# Redesigning a minibinder for a Niabella lipocalin-like protein

A tyrosine, with a lysine and an arginine just before it on the same strand, marks this site on a lipocalin-like domain-containing protein from Niabella. The sequence shown may be only one domain of the protein. All structures and outcomes here come from calculation, with nothing measured at the bench.

Target: MSIVKHRFSLPQGMIPFLFLCITAGCSKDFFKPYSERIIGRWELYDTNKIGLGSSRIVYSEGSFQFSSDGSFFYTRRSGAQYAGTWRLKKYTVTVTNSEGQQSSEQKHSLLLSATNIEDQQVLAENFDDLNFTGTDRFKAEVSNNFNTVTYKFKRN

Starting binder, 89 residues: QEISLSFSFDKDKNGDLVGRFNLGSYSVSIPLKSTSEEQIDEIFSKAKENKKNLSEEQKQQAVLFLQALSFDDDKLFEKVIELKKELFQ

Backbone model:
Amino acid sequence: MSIVKHRFSLPQGMIPFLFLCITAGCSKDFFKPYSERIIGRWELYDTNKIGLGSSRIVYSEGSFQFSSDGSFFYTRRSGAQYAGTWRLKKYTVTVTNSEGQQSSEQKHSLLLSATNIEDQQVLAENFDDLNFTGTDRFKAEVSNNFNTVTYKFKRN
Amino acid sequence: QEISLSFSFDKDKNGDLVGRFNLGSYSVSIPLKSTSEEQIDEIFSKAKENKKNLSEEQKQQAVLFLQALSFDDDKLFEKVIELKKELFQ
Repeated sequence: MSIVKHRFSLPQGMIPFLFLCITAGCSKDFFKPYSERIIGRWELYDTNKIGLGSSRIVYSEGSFQFSSDGSFFYTRRSGAQYAGTWRLKKYTVTVTNSEGQQSSEQKHSLLLSATNIEDQQVLAENFDDLNFTGTDRFKAEVSNNFNTVTYKFKRN
Repeated sequence: QEISLSFSFDKDKNGDLVGRFNLGSYSVSIPLKSTSEEQIDEIFSKAKENKKNLSEEQKQQAVLFLQALSFDDDKLFEKVIELKKELFQ
């Protein structure tokens, strides 16, 4: 199936009103909240662990669909389908250096919960640190004291 | 020594999420909309008491439950971040 439409034009008499609704800001998603930027379909194309010990890796590949109503759909390459919810939160981490000076860092956490539509088994994960690495790419991490698992996503 | 740990989130009759947590003989059900600091502390206390008997995966699952339970409350979520550090020490 092809997507037939690209940008639609409106009758010229309506342009001044609609132009005021479209600001002349950056044409990129850079200024949008992460919860708006993540909307759409993404492919998990890389999962990597750094550090000691074992880690639970629940999501290793597949397609991730985030909808604006908070619904979440996940399809593995095997065809297994999961439905559930996503939530994203910004939070602050305080870091104290060796001289006792404190600084604040803001991070984004992504909570996924999904149930296999056939057998009702649950997959859940909280990604501690999510960052967009480009307009159509983001990276999410799950860390503990011993290791970090990094997940890389690209927009479809 | 092996000890069981599991959790789930289910909707009640009103569509509100309820978290259930099991650790050995300890079991609790907590509505997410009314989660309190005392309940977070209680669950963490049970995990800490069993720390030497929990696998790394089980510690991660206990933290995941607490993160999900506290996700909508900034103070509770920040508390869980600190508790995570303590559990893995």

The binder lays its second and third helices across the target's strands, including Arg87, Lys89 and Tyr91, and reaches the loops carrying the target's Arg56 and Asn145. Every replacement is in the binder. Each design is built on and compared with the reference, meaning the best sequence so far, initially the starting binder.

## Design 1: Phe71Leu

With Phe71Leu, predicted binding is much weaker. In the reference, this helix 2 ring rests against the target's Arg87, Leu88, Lys89, Ser109 and Leu111, while its backbone hydrogen-bonds to Lys89. The variant cannot be placed reliably, so its contacts are unknown. Leucine is still hydrophobic, which suggests that the ring's breadth and flat shape matter too.

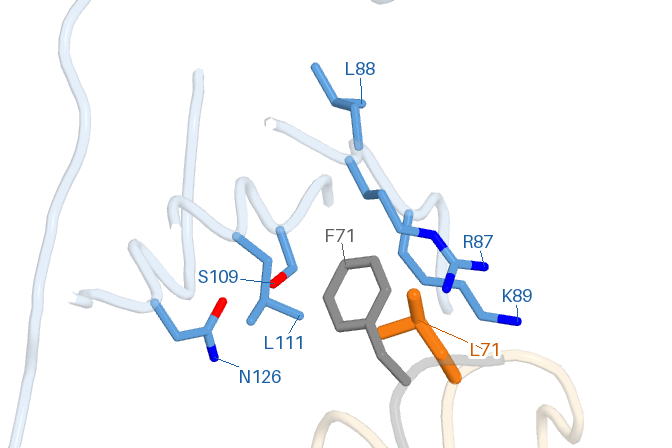
Phe71Leu beside the target's Arg87, Lys89 and Leu111, with the old side chain gray, the new one orange and target residues blue. The close-ups each come from a single predicted structure, whose polar contacts are dashed; the text counts only contacts that most of the models share.

## Design 2: Phe71Asp + Asp72Trp

Predicted affinity decreases sharply for Phe71Asp + Asp72Trp, and no dependable complex emerges. The pair removes both the ring and the salt bridge from the binder's loop residue Asp72 to the target's Arg87. Either loss could hurt, and their shares cannot be separated.

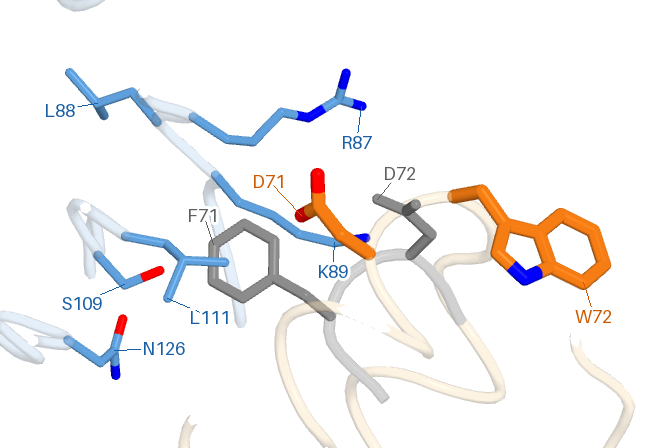
Phe71Asp + Asp72Trp near the target's Arg87, Lys89 and Leu111.

## Design 3: Ala68Met

Ala68Met makes predicted binding stronger. This helix 2 position touches the target's Leu111 both before and after. Methionine's longer, flexible side chain probably covers that hydrophobic neighbor more fully than alanine's methyl group can. This design becomes the reference.

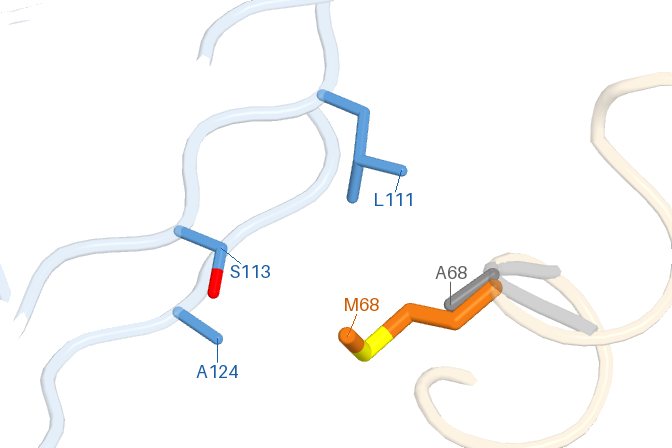
Ala68Met with the target's Leu111, Ser113 and Ala124.

## Design 4: Gln61Tyr + Ile81Glu

For Gln61Tyr + Ile81Glu, predicted binding is far weaker. In the reference, Gln61 on helix 2 lies against the target's Arg56 and hydrogen-bonds to it, while Ile81 on helix 3 meets the target's Tyr91 and Val93. The variant's placement is uncertain. Added bulk at the first site or added charge at the second could be responsible.

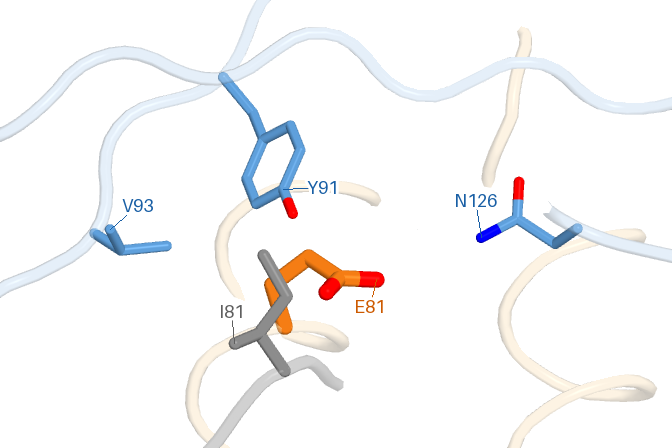
Ile81Glu near the target's Tyr91 and Val93.

## Design 5: Lys84Gln

Predicted affinity decreases with Lys84Gln. The helix 3 lysine forms a salt bridge with the target's Asp128 and a hydrogen bond to the backbone of its Ser143. Glutamine keeps no lasting contact, and the binder's Gln67 also loses its hydrogen bond to Asp128. A shorter, neutral amide apparently cannot stand in for the positive charge here.

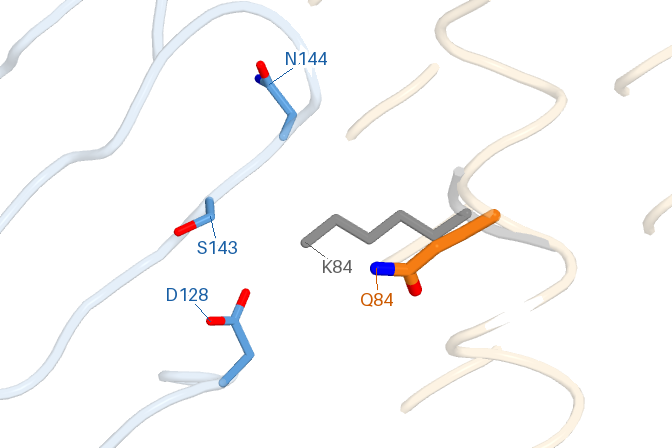
Lys84Gln facing the target's Asp128, Ser143 and Asn144.

## Design 6: Ile81Glu

Ile81Glu alone leaves predicted binding much weaker. Glutamate still touches the target's Tyr91 but no longer its Val93. The binder's Lys85 gains a hydrogen bond to the target's Thr94 backbone, while its Gln67 loses the one to Asp128.

The likely cost is putting a carboxylate, which prefers water, against a largely nonpolar patch. This replacement could account for design 4 by itself, leaving the effect of Gln61Tyr unknown.

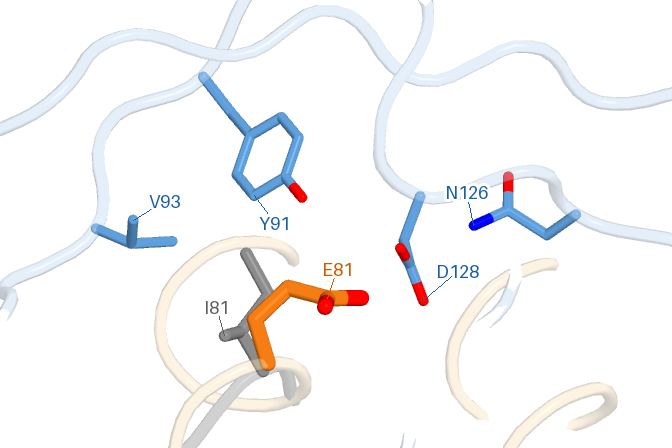
Ile81Glu alongside the target's Tyr91 and Val93.

## Design 7: Gln67Glu + Phe88Ala

Gln67Glu + Phe88Ala leaves predicted affinity about the same. On helix 2, the binder's Gln67 hydrogen-bonds to the target's Asn126 and Asp128. Glutamate keeps the first bond but brings a like charge near Asp128. On helix 3, the binder's Phe88 lies against the target's Asn144 and Asn145, whereas alanine touches only Asn145 and lacks the backbone hydrogen bond to it.

The binder's Glu78 gains contact with the target's Thr92. Both replacements seem tolerated, although opposing effects could cancel. The reference stays.

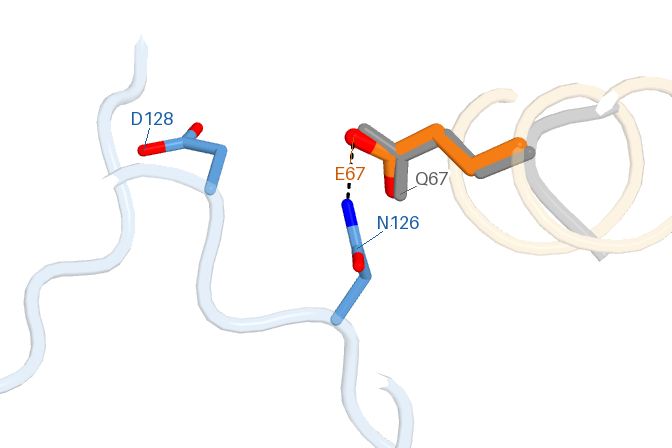
Gln67Glu next to the target's Asn126 and Asp128.

## Design 8: Glu56Asn + Glu78Lys

Predicted affinity increases with Glu56Asn + Glu78Lys. The binder's Glu56, on helix 2, only grazes the target's Ser54 and Phe146, whereas asparagine hydrogen-bonds to the Ser54 backbone. On helix 3, Glu78 brushes the target's Thr92, and lysine finds no steady partner. The binder's Phe88 picks up contact with Phe146, and its Gln67 loses the bond to Asp128.

The new hydrogen bond is a plausible contributor, but neither replacement is tested alone. Both pass into the reference.

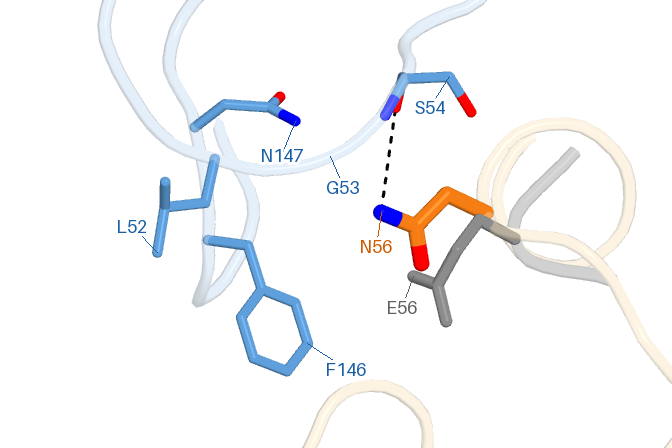
Glu56Asn by the target's Gly53, Ser54 and Phe146.

## Design 9: Gln61Ile + Ile81Val

Gln61Ile + Ile81Val gives stronger predicted binding. Isoleucine at binder position 61 gives up the hydrogen bond to the target's Arg56 but still rests against it, and the binder's Gln60 now joins in. Valine at position 81 preserves the contact with the target's Tyr91. The binder's Phe88 no longer touches the target's Phe146.

Arginine's aliphatic stem can suit a hydrophobic partner, and valine keeps position 81 nonpolar. The credit cannot be divided, and the pair is carried forward as the reference.

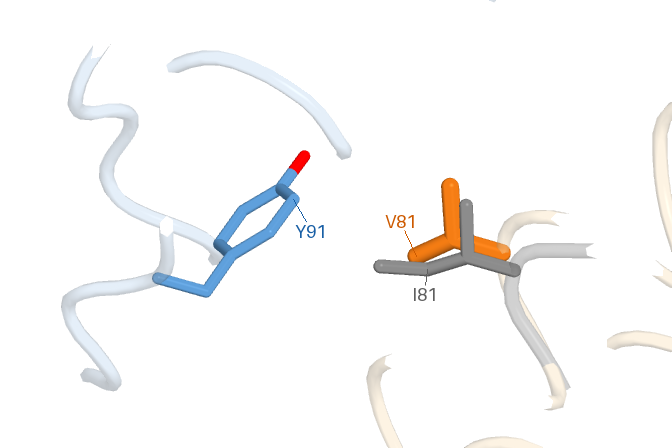
Ile81Val against the target's Tyr91.

## Design 10: Phe77Met

After Phe77Met, predicted affinity decreases steeply. The helix 3 phenylalanine sits against the target's Lys89 and Tyr91, and with methionine the complex has no trustworthy arrangement. A rigid ring probably fits the lysine's stem and the tyrosine's ring in a way that a flexible chain cannot.

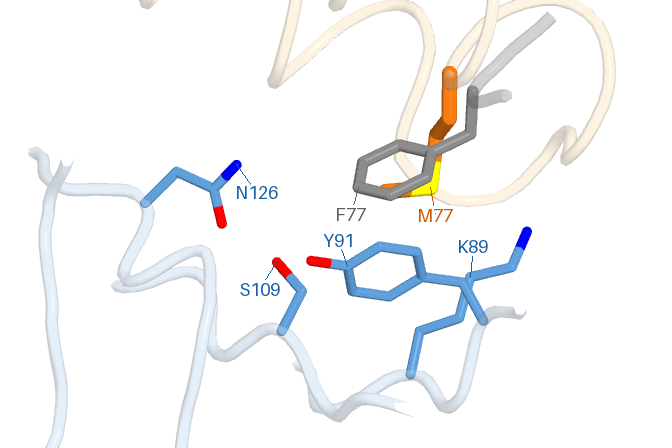
Phe77Met near the target's Lys89, Tyr91 and Ser109.

## Design 11: Phe71His + Phe88Thr

Predicted binding is far weaker for Phe71His + Phe88Thr. Histidine retains the contacts with the target's Arg87, Lys89 and Leu111, including the backbone hydrogen bond, but misses Leu88 and Ser109. Threonine touches the target's Asn144 and makes a backbone-to-backbone bond with Asn145. Elsewhere, the binder's Gln89 gains a backbone bond to Asn145 as its Lys85 loses one, and its Gln67 lets go of the target's Asn126.

The smaller, more polar ring at position 71 is the likelier cause, given design 1, though it is not isolated.

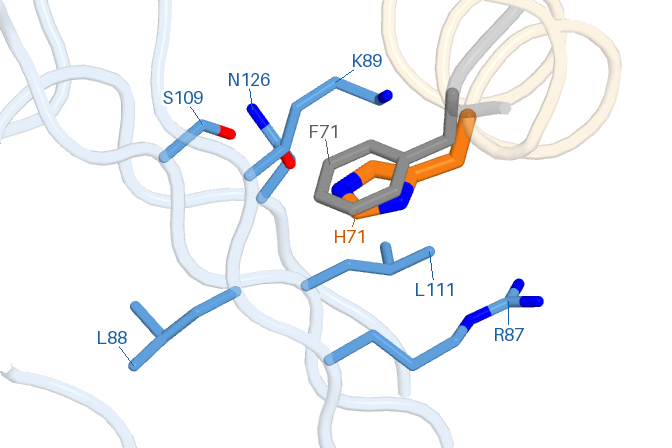
Phe71His among the target's Arg87, Leu88, Lys89, Ser109 and Leu111.

## Design 12: Leu64Val + Lys84Arg

Leu64Val + Lys84Arg brings a large decrease in predicted affinity, with no reliable binding geometry. The reference's Leu64, on helix 2, spans the target's Ala124, Glu125 and Asn126, and valine may be too short to do so. Arginine keeps the charge at position 84, but its broad tip may fit poorly between the target's Asp128 and Ser143. Either explanation remains possible.

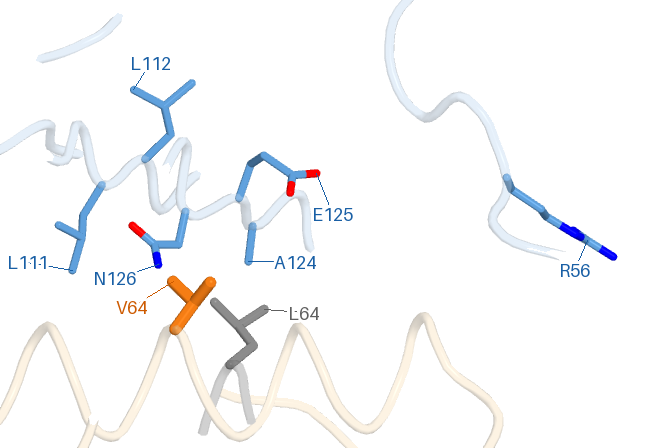
Leu64Val facing the target's Ala124, Glu125 and Asn126.

## Design 13: Phe77Met + Phe88Trp

With Phe77Met + Phe88Trp, predicted binding is much weaker, and the binder's position is unresolved. Losing the ring against the target's Lys89 and Tyr91 is already enough for that in design 10. Tryptophan, replacing the ring beside the target's Asn144 and Asn145, offers no rescue, but its own effect is hidden.

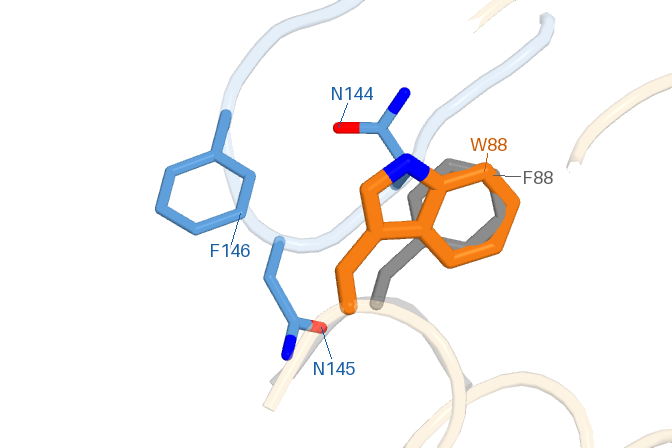
Phe88Trp near the target's Asn144, Asn145 and Phe146, with the variant laid onto the earlier design's pose.

## Design 14: Asn56Gly + Phe77Gln

Predicted affinity decreases greatly with Asn56Gly + Phe77Gln, and no credible pose is found. Glycine removes the side chain that bonds to the target's Ser54 backbone and may loosen helix 2. Glutamine puts a polar chain where a ring meets the target's Lys89 and Tyr91. Design 10 points toward position 77, without clearing the glycine.

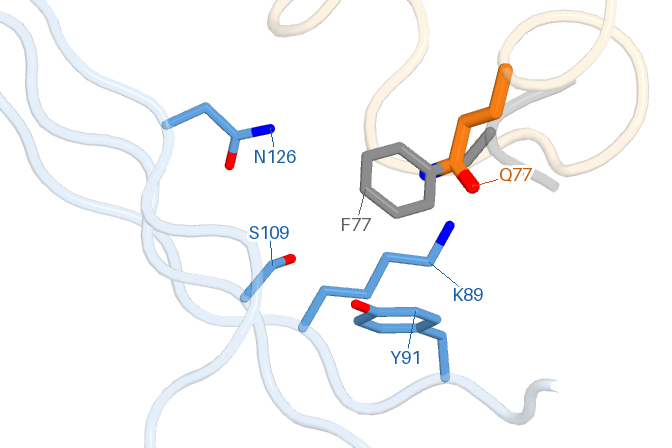
Phe77Gln beside the target's Lys89 and Tyr91.

## Design 15: Phe88Leu

Phe88Leu leaves predicted binding essentially unchanged. Leucine keeps the contact with the target's Asn144 and trades side-chain contact with Asn145 for a backbone hydrogen bond. Elsewhere, the binder's Asn56, Gln60 and Lys85 lose their links to the target's Ser54, Arg56 and Asn145, respectively. Together with design 7, this suggests that the polar edge of the site needs no aromatic ring. The reference is retained.

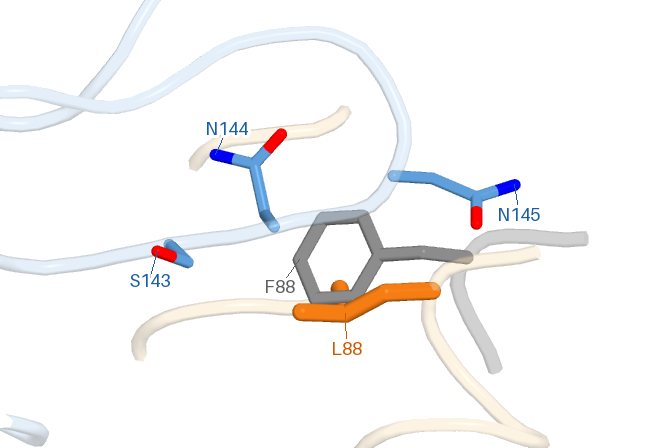
Phe88Leu with the target's Ser143, Asn144 and Asn145.

## Design 16: Glu57Gln + Phe71Ser

Glu57Gln + Phe71Ser makes predicted binding far weaker and leaves the docking uncertain. The reference's Glu57, on helix 2, hydrogen-bonds to the target's Ser54 and lies against its Arg56, and glutamine keeps that shape without the charge. Serine removes almost all the bulk at position 71, probably the greater loss, although the pairing prevents a firm assignment.

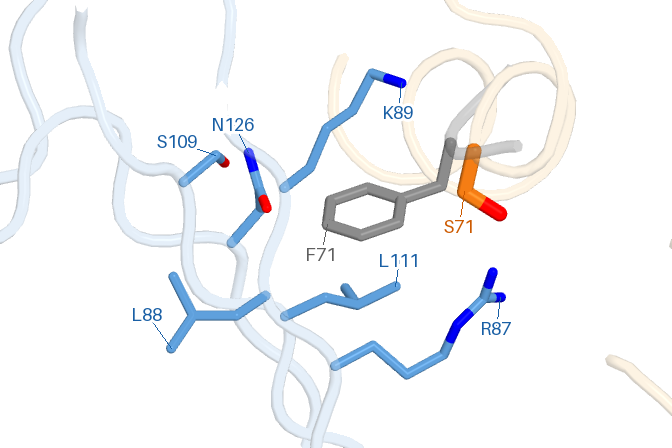
Phe71Ser near the target's Arg87, Lys89 and Leu111, with the variant superimposed on the earlier design's pose.

## Design 17: Phe77Glu

For Phe77Glu, predicted affinity decreases markedly. Glutamate might in principle pair with the target's Lys89, but no convincing complex forms. As with methionine, the inference is that Lys89 and Tyr91 favor a broad, flat partner at this position.

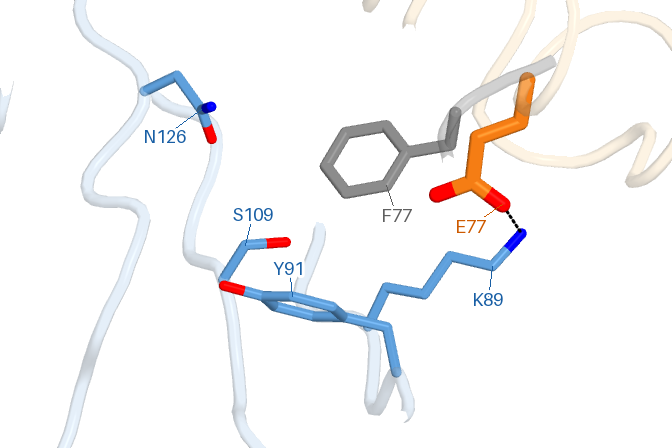
Phe77Glu close to the target's Lys89 and Tyr91.

## Design 18: Lys85Thr

Predicted binding holds roughly steady with Lys85Thr. The helix 3 lysine bonds to the target's Asn145 through its backbone, whereas threonine only skims that residue. This contact appears to contribute little, and the reference stands.

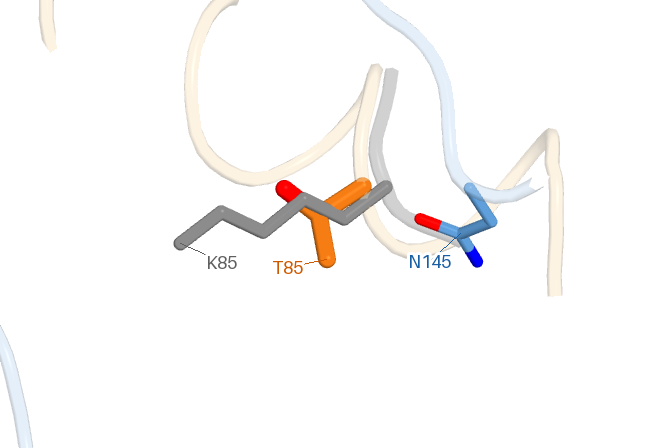
Lys85Thr beside the target's Asn145.

## What the predictions favor

The best overall is design 9, carrying Glu56Asn + Gln61Ile + Ala68Met + Glu78Lys + Ile81Val. Its predicted binding is much stronger than the starting binder's, and its interface is modelled with confidence.

Final binder: QEISLSFSFDKDKNGDLVGRFNLGSYSVSIPLKSTSEEQIDEIFSKAKENKKNLSNEQKQIAVLFLQMLSFDDDKLFKKVVELKKELFQ

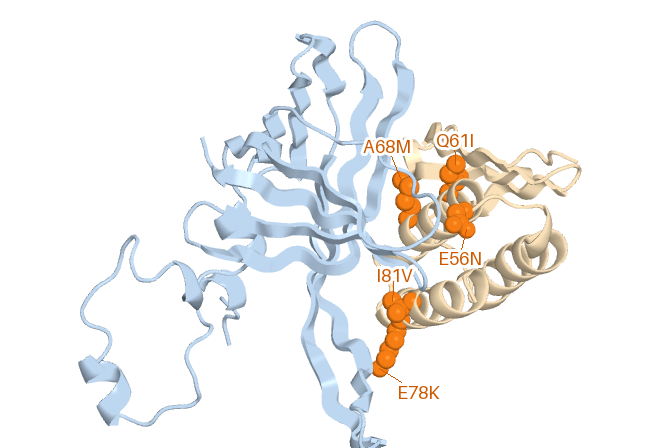
The final complex, with the target pale blue, the binder pale orange and side chains that differ from the start as orange spheres.

The predictions favor phenylalanine at binder positions 71 and 77, the first across the target's Arg87, Lys89 and Leu111, the second against Lys89 and Tyr91. Around these rings they favor nonpolar side chains: methionine at 68 on the target's Leu111, and valine or isoleucine at 81 on its Tyr91. Leu64 and Ile61 also belong to the best binder, though neither is assessed alone.

Among polar contacts, the binder's Lys84 has the clearest support, pairing with the target's Asp128. Its Asp72 and Asp74 form salt bridges with the target's Arg87 and Lys89 without being tested individually, and its Asn56 bond to the Ser54 backbone arrives as part of a favorable pair. Binder positions 85 and 88 appear to leave room for variation.

The changes to avoid, by these predictions, are smaller or more polar side chains in place of the rings at 71 and 77, an acid at 81, and loss of the positive charge at 84.